# Mutations in a minibinder against an ABM domain-containing protein

The target is an ABM domain-containing protein from Bacteroidota.

Target sequence: MSILLTAILRAKPGKSAALKELLLQLVKGSQAEAACRQYDLHQSKDEPNLFIFHEEWADQEGFELHQRAEHHQKFAEEAAELLDGKVAIHHTEKIG

Starting binder: MEMVIRRASSLLYQAKGEDDRRIKRSLHDQAEIALDIVFDNGINTPEVQRLQRMLIPLTIQLLF

Folding the sequences together gives this model.
């Protein structure tokens, strides 16, 4: 069963460019993973510090490999100083 | 609110040291709820900010 999630991240004032750079590195690594079906990063047009992911992973095993990947670990280590508030992560199922 | 902040701190330190992913997730989720309550009450002291920064890597490790 595939893993679907949406994540919402907000950069601290003045940190939007730094967060974007880090997120694009994460995108590059994540999209190369065999289990990755979707890894789309969006930036809000009205609120440029707001970033949204839409992700799909082939199965739970593939998602867990992603969470242990070096590019994911790097993001986890570096992100806290760039983010404004908590990361909102929603694991979903498609109902339509 | 001081007791809720202390609970959030205790939960976060427990989660950080926890090796069992299921227990770690539960501790994380409880800490998040506690910090949500603090934030919803308009409290954003340096200690609350520090605890929020502690929460972020746990959320990423467990859910992202």
């Amino acid at each position: 069963m595939s893993i679907l999630l949406t994540a919402i991240l907000r950069a601290k004032p003045g940190k939007s460019a730094a967060l974007k750079e880090l997120l694009l590195q994460l995108v590059k690594g994540s999209q190369a993973e065999a289990a990755c079906r979707q890894y789309d990063l969006h930036q809000s047009k009205d609120e440029p510090n707001l970033f949204i992911f839409h992700e799909e992973w082939a199965d739970q095993e593939g998602f867990e490999l992603h969470q242990r990947a070096e590019h994911h670990q790097k993001f986890a280590e570096e992100a806290a100083e760039l983010l404004d508030g908590k990361v909102a992560i929603h694991h979903t199922e498609k109902i339509g | 609110m001081e007791m809720v902040i202390r609970r959030a701190s205790s939960l976060l330190y427990q989660a950080k040291g926890e090796d069992d992913r299921r227990i770690k997730r539960s501790l994380h989720d409880q800490a998040e709820i506690a910090l949500d309550i603090v934030f919803d009450n308009g409290i954003n002291t340096p200690e609350v900010q520090r605890l929020q920064r502690m929460l972020i890597p746990l959320t990423i490790q467990l859910l992202f």

All structures and outcomes here are computed rather than measured, with each effect drawn from a comparison of predicted interfaces.

## R53L, T59I, I60L

Q: What do R53L, T59I and I60L do in the binder's third helix?

A: The candidate comes out far behind the start in the prediction. Binder R53 and T59 originally only graze the target, while I60 rests against target F75 and A76. The candidate has no reliable pose, and no single mutation can be blamed.

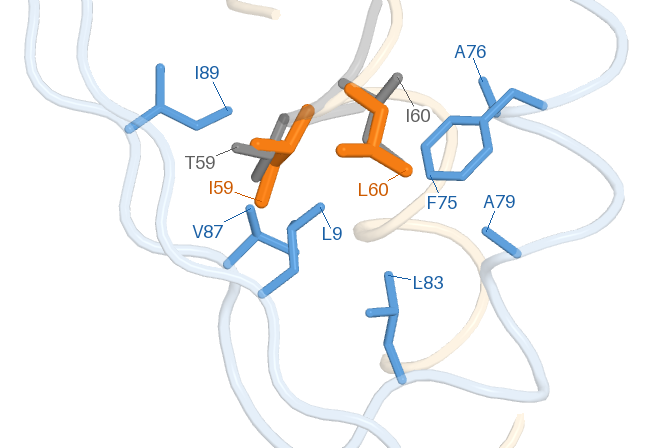
I60L and T59I near target F75, A76, V87 and I89, with old side chains gray, new ones orange and target residues blue. These views use one predicted model apiece and draw its polar contacts as dashes; only those that persist from model to model count as bonds in the text.

## I56K

Q: What follows when I56K puts a charge on the same helix?

A: The modelled interface deteriorates sharply. Binder I56 lies against target A80 and L83, and the lysine variant cannot be placed with confidence. These nonpolar neighbours probably offer a charge little compensation for losing water.

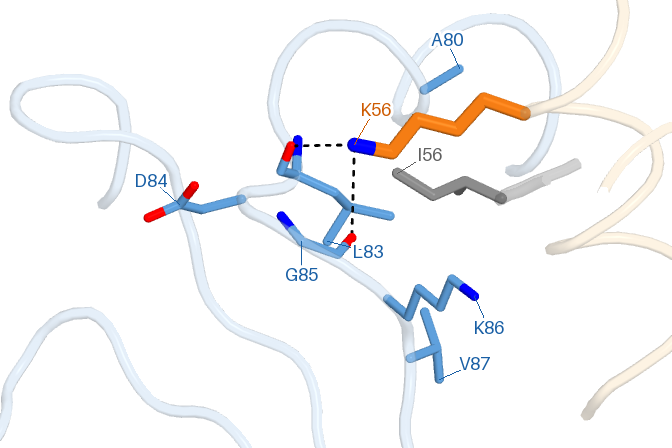
I56K beside target A80 and L83.

## I60V

Q: How does shortening a side chain with I60V affect the binder?

A: The prediction is about level, and the start remains the running best. Valine keeps isoleucine's contacts with target F75 and A76, suggesting that the smaller branched side chain covers this patch adequately.

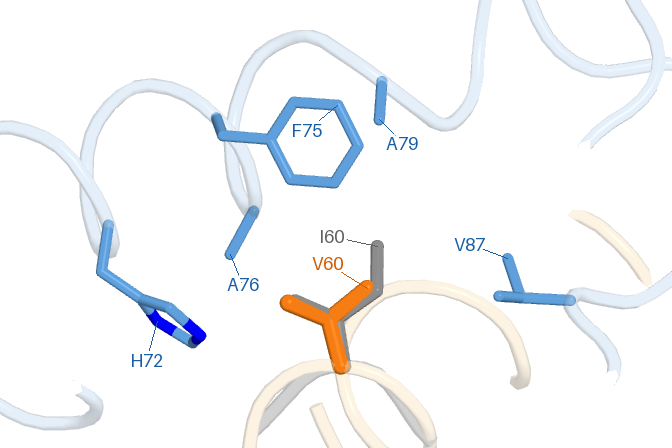
I60V beside target F75 and A76.

## L63F, F64M

Q: What happens with L63F and F64M at the binder's C-terminal end?

A: This candidate comes out ahead in the prediction and becomes the running best. Binder F63 retains leucine's packing with target I89 and backbone hydrogen bond to H91. Like phenylalanine, binder M64 meets target A7, F53, F75 and I89, though it misses L26. Binder P57 gains contact with target A80. These small shifts do not clearly explain the improvement.

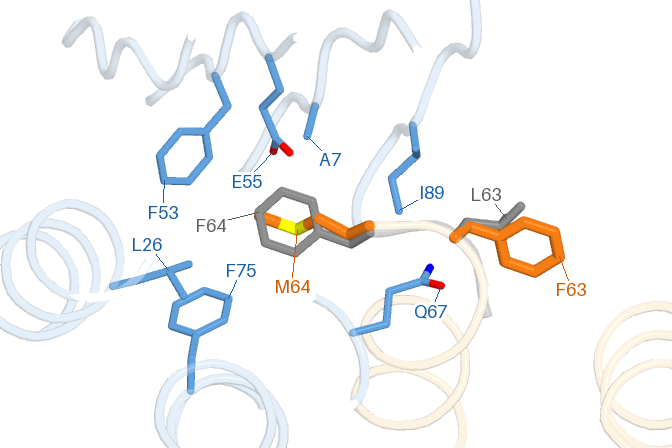
F64M and L63F near target A7, L26, F53, F75 and I89.

## R53I, T59M, M64W

Q: How do R53I, T59M and M64W fare together?

A: The modelled interface improves, and all three are carried forward. Binder position 53 trades a salt bridge with target E81, and a like charge near K12, for packing against A80. Binder M59 lies against target K86 and V87, where threonine made little contact.

Binder W64 keeps methionine's partners, adds target L9, L26 and V87, and hydrogen-bonds to E55. Its large ring with an NH donor plausibly suits a nonpolar pocket containing an acid, although the gain belongs to the set. Some contacts go, including the salt bridge from binder D36 to target K86.

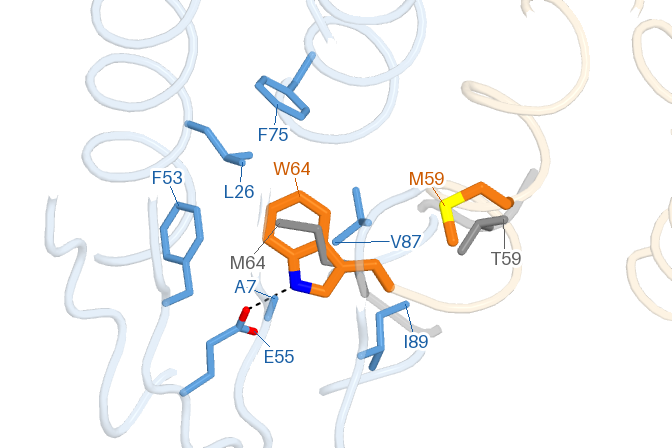
M64W and T59M near target L26, F53, E55 and V87.

## R21Y, I60Q

Q: What results from pairing R21Y, in the binder's second helix, with I60Q?

A: The pair falls far behind in the prediction. In the running best, binder R21 hydrogen-bonds to target Q67, and binder I60 touches target A76 and V87. No dependable pose emerges for the candidate. Losing that bond or placing an amide on a nonpolar patch could be responsible.

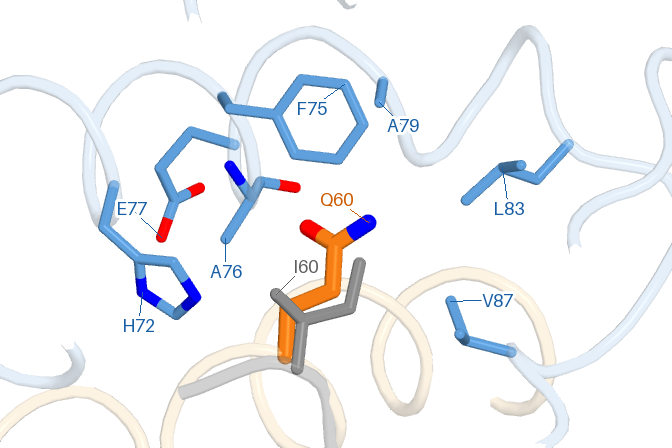
I60Q, laid onto the earlier design's pose, near target F75, A76 and V87.

## I53R, L62F, W64M

Q: What if the reversions I53R and W64M accompany L62F?

A: The modelled interface deteriorates greatly. Binder R53 loses isoleucine's contact with target A80 and finds no lasting partner. Binder M64 retains target A7, F53 and I89 and gains a backbone bond to H66, but gives up the rest of the pocket, including E55. Binder F62 preserves the backbone bond to target Q67. Lost packing is a likely cause, though the mutations are not separated.

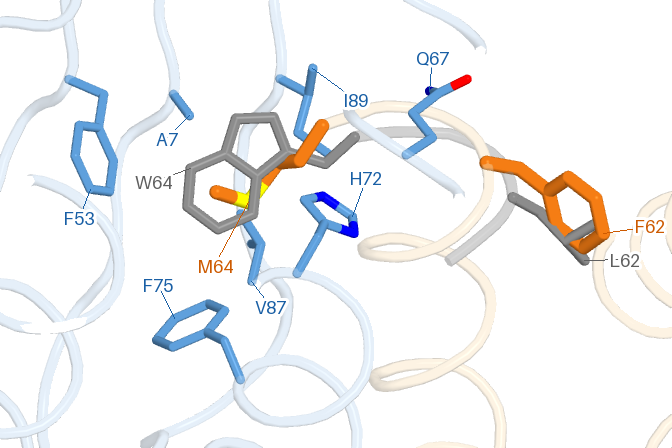
W64M and L62F near target A7, F53, Q67 and I89.

## P57V

Q: What does P57V do within the binder's third helix?

A: It comes out ahead in the prediction and joins the running best. Proline touches target A76 and A80, whereas valine touches A76 and E77. Binder I56, I60 and Q61 gain contacts with target G85, F75 and Q73, respectively. Proline lacks the backbone NH used in helical hydrogen bonds, so replacing it may help the whole helix settle.

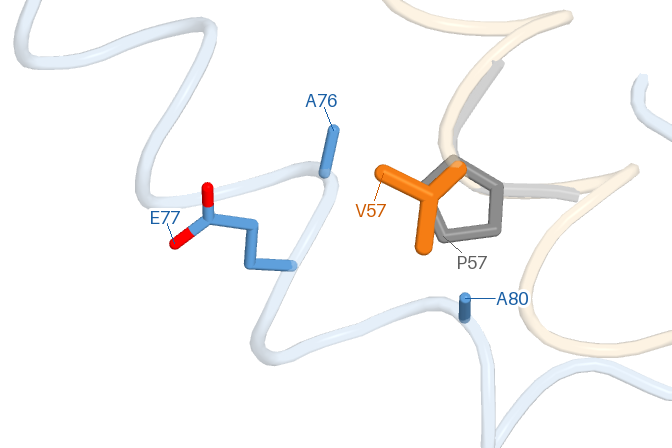
P57V beside target A76, E77 and A80.

## W64I

Q: How does the binder respond to W64I at its last residue?

A: The modelled interface deteriorates severely. Tryptophan spans the target pocket and bonds to E55, while isoleucine yields no trustworthy pose. Being nonpolar appears insufficient here, perhaps because a short, branched side chain cannot reach far enough inside.

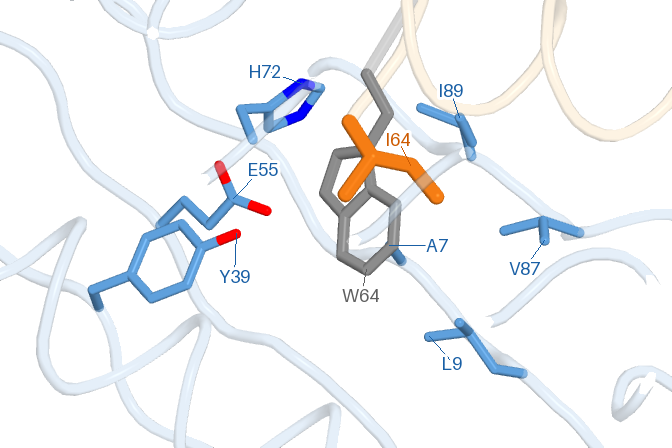
W64I near target A7, L9, E55 and I89.

## V57A

Q: What is the effect of trimming the binder with V57A?

A: The prediction hardly moves, so V57 stays. Alanine only brushes target A76, E77 and A80, giving up valine's packing at little cost. This suggests that the earlier gain owes more to removing proline than to adding valine.

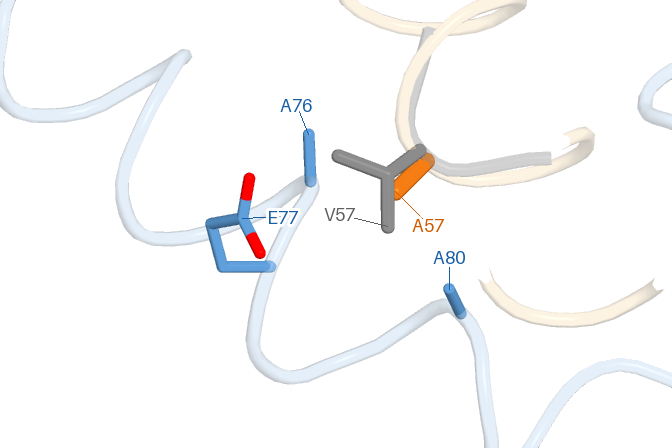
V57A beside target A76, E77 and A80.

## I60L, Q61Y, L62T

Q: Where do the adjacent mutations I60L, Q61Y and L62T leave the binder?

A: They leave it far behind in the prediction. Binder L60 keeps target A76 and V87 but loses F75. Binder Y61 retains glutamine's contacts and adds a hydrogen bond to target E77, and binder T62 keeps the backbone bond to target Q67. Elsewhere, binder R21, I56 and V57 each lose an interaction. Leucine's different branching may unseat the helix, but its effect is not isolated.

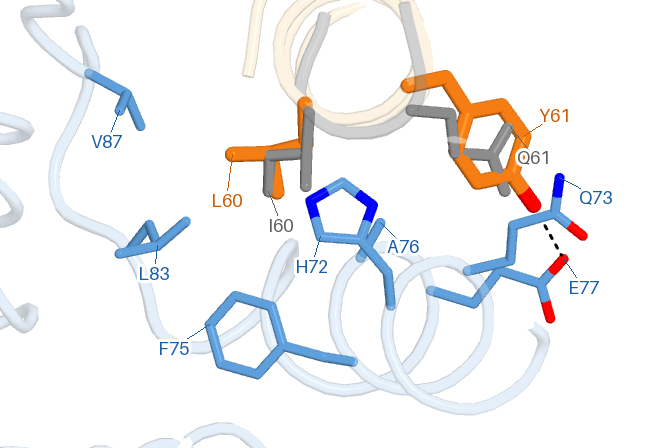
I60L and Q61Y near target Q73, F75, A76 and E77.

## Q61N, W64M

Q: How does Q61N with W64M compare with the running best?

A: The modelled interface deteriorates. The shorter binder N61 merely skims target Q73 and A76, which glutamine rests against. Binder M64 holds only target A7, L9 and F53, with no bond to E55. Renewed contacts from binder D36 and F63 apparently fail to compensate.

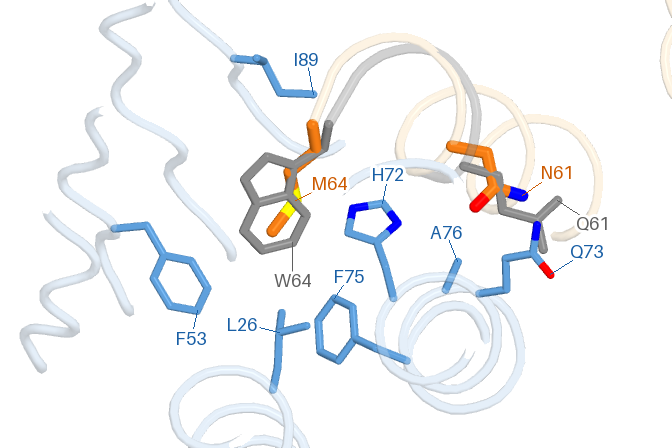
W64M and Q61N near target F53, Q73, F75 and A76.

## I60V, W64M

Q: What happens when W64M comes with I60V?

A: This candidate comes out behind in the prediction. Binder V60 keeps target F75 and A76 but loses V87. Binder M64 covers much of the pocket, yet misses target L26 and the E55 bond. Since I60V alone is neutral in the starting design, losing tryptophan is the likelier cause.

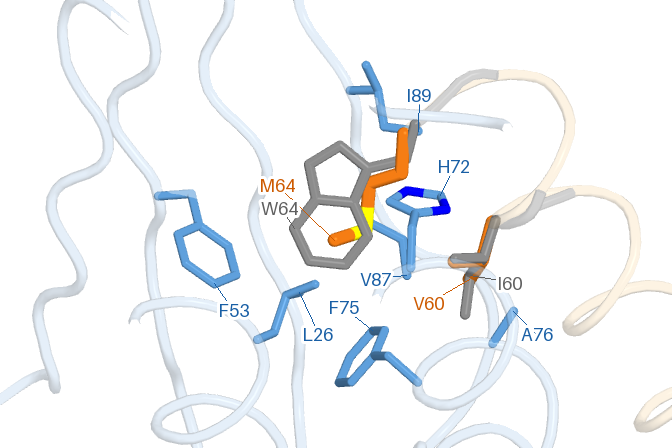
W64M and I60V near target L26, F53, F75 and V87.

## E32D, L62V

Q: What comes of shortening two binder side chains with E32D and L62V?

A: A large deterioration of the modelled interface follows. In the running best, binder E32 reaches from the second helix to form a salt bridge with target K86, and the backbone of binder L62 bonds to target Q67. The candidate's placement is too uncertain to interpret. Aspartate's shorter reach could matter, as could the lower helix propensity of both replacements.

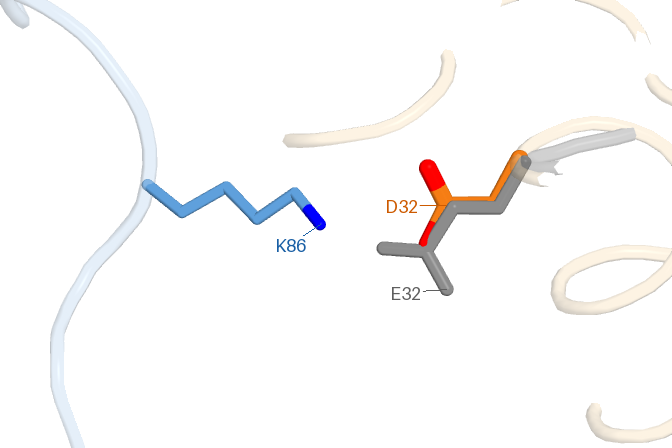
E32D, laid onto the earlier design's pose, beside target K86.

## W64Q

Q: What does W64Q, which offers a different hydrogen-bond donor, do?

A: It drops far behind in the prediction. The binder adopts another pose, with its Q64 out of the pocket and just grazing target Q60. A donor without a broad nonpolar surface seems unable to anchor this end.

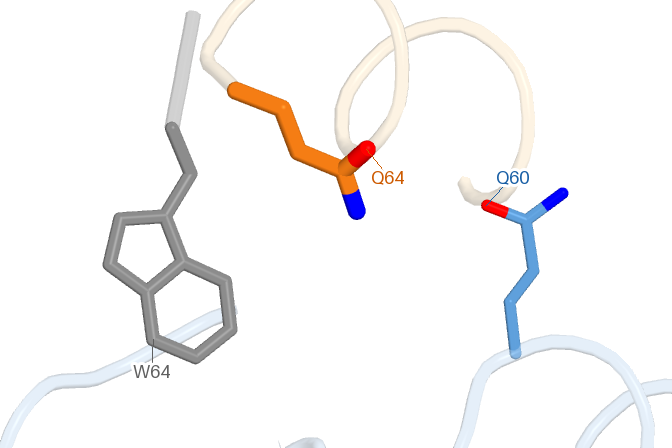
W64Q near target Q60, with the old binder laid onto the new pose.

## I56M

Q: How does the longer, flexible side chain of I56M fare?

A: The modelled interface rates about the same, and I56 is retained. Methionine keeps target A80 and G85 and adds L83 and K86, while binder I60 loses target V87. The changes may offset one another.

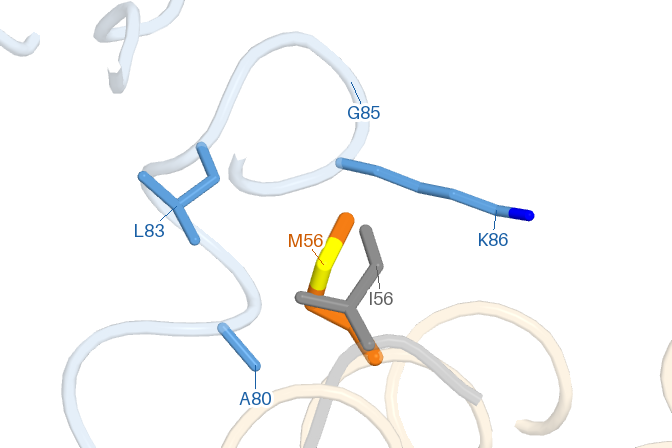
I56M beside target A80, L83, G85 and K86.

## W64D

Q: What happens when W64D ends the binder with an acidic side chain?

A: The candidate lands far behind in the prediction. The pose changes, and aspartate has no consistent target partner. A small negative side chain is probably ill suited to a mostly nonpolar pocket that already holds target E55.

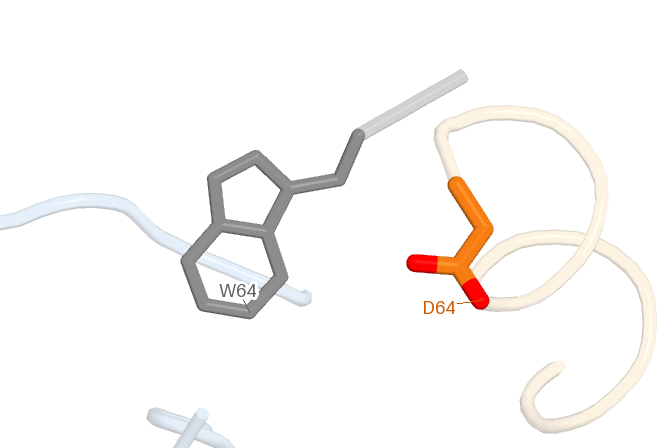
W64D, with the old binder laid onto the new pose and no target residue close enough to draw.

## The overall best design

The best design carries R53I, P57V, T59M, L63F and F64W. It comes out far ahead of the start in the prediction, with a confidently modelled interface.

Final binder: MEMVIRRASSLLYQAKGEDDRRIKRSLHDQAEIALDIVFDNGINTPEVQRLQIMLIVLMIQLFW

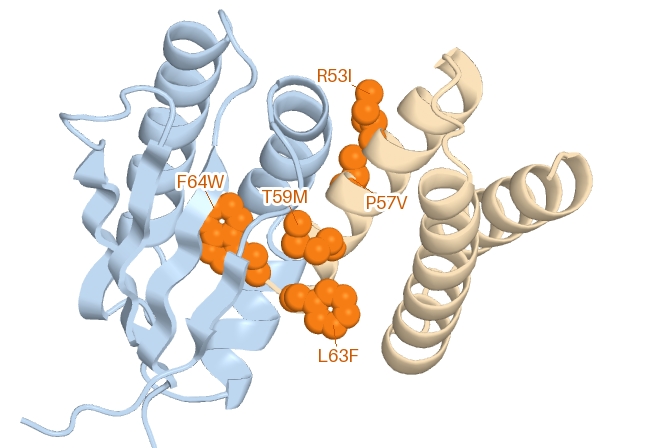
The final complex, with the target pale blue, the binder pale orange and side chains that differ from the start as orange spheres.

## What this target wants from a binder

The predictions favor tryptophan at binder position 64, filling the pocket of target A7, L9, L26, F53, F75, V87 and I89 while bonding to E55. Phenylalanine and methionine occupy it less fully, and isoleucine, glutamine and aspartate are strongly disfavored.

Along the binder's third helix, they favor a nonpolar face: isoleucine or methionine at 56, valine or alanine at 57, and isoleucine at 60, where valine is level in the starting design. Lysine at 56 and proline at 57 are best avoided. Binder I53, M59 and F63 are supported only in combinations, just as leucine and glutamine at 60 are seen only in combinations that fall behind.

Around this face, the favored model keeps binder E32 paired with target K86, binder Q61 against target Q73 and A76, and binder R21 and the L62 backbone bonded to target Q67.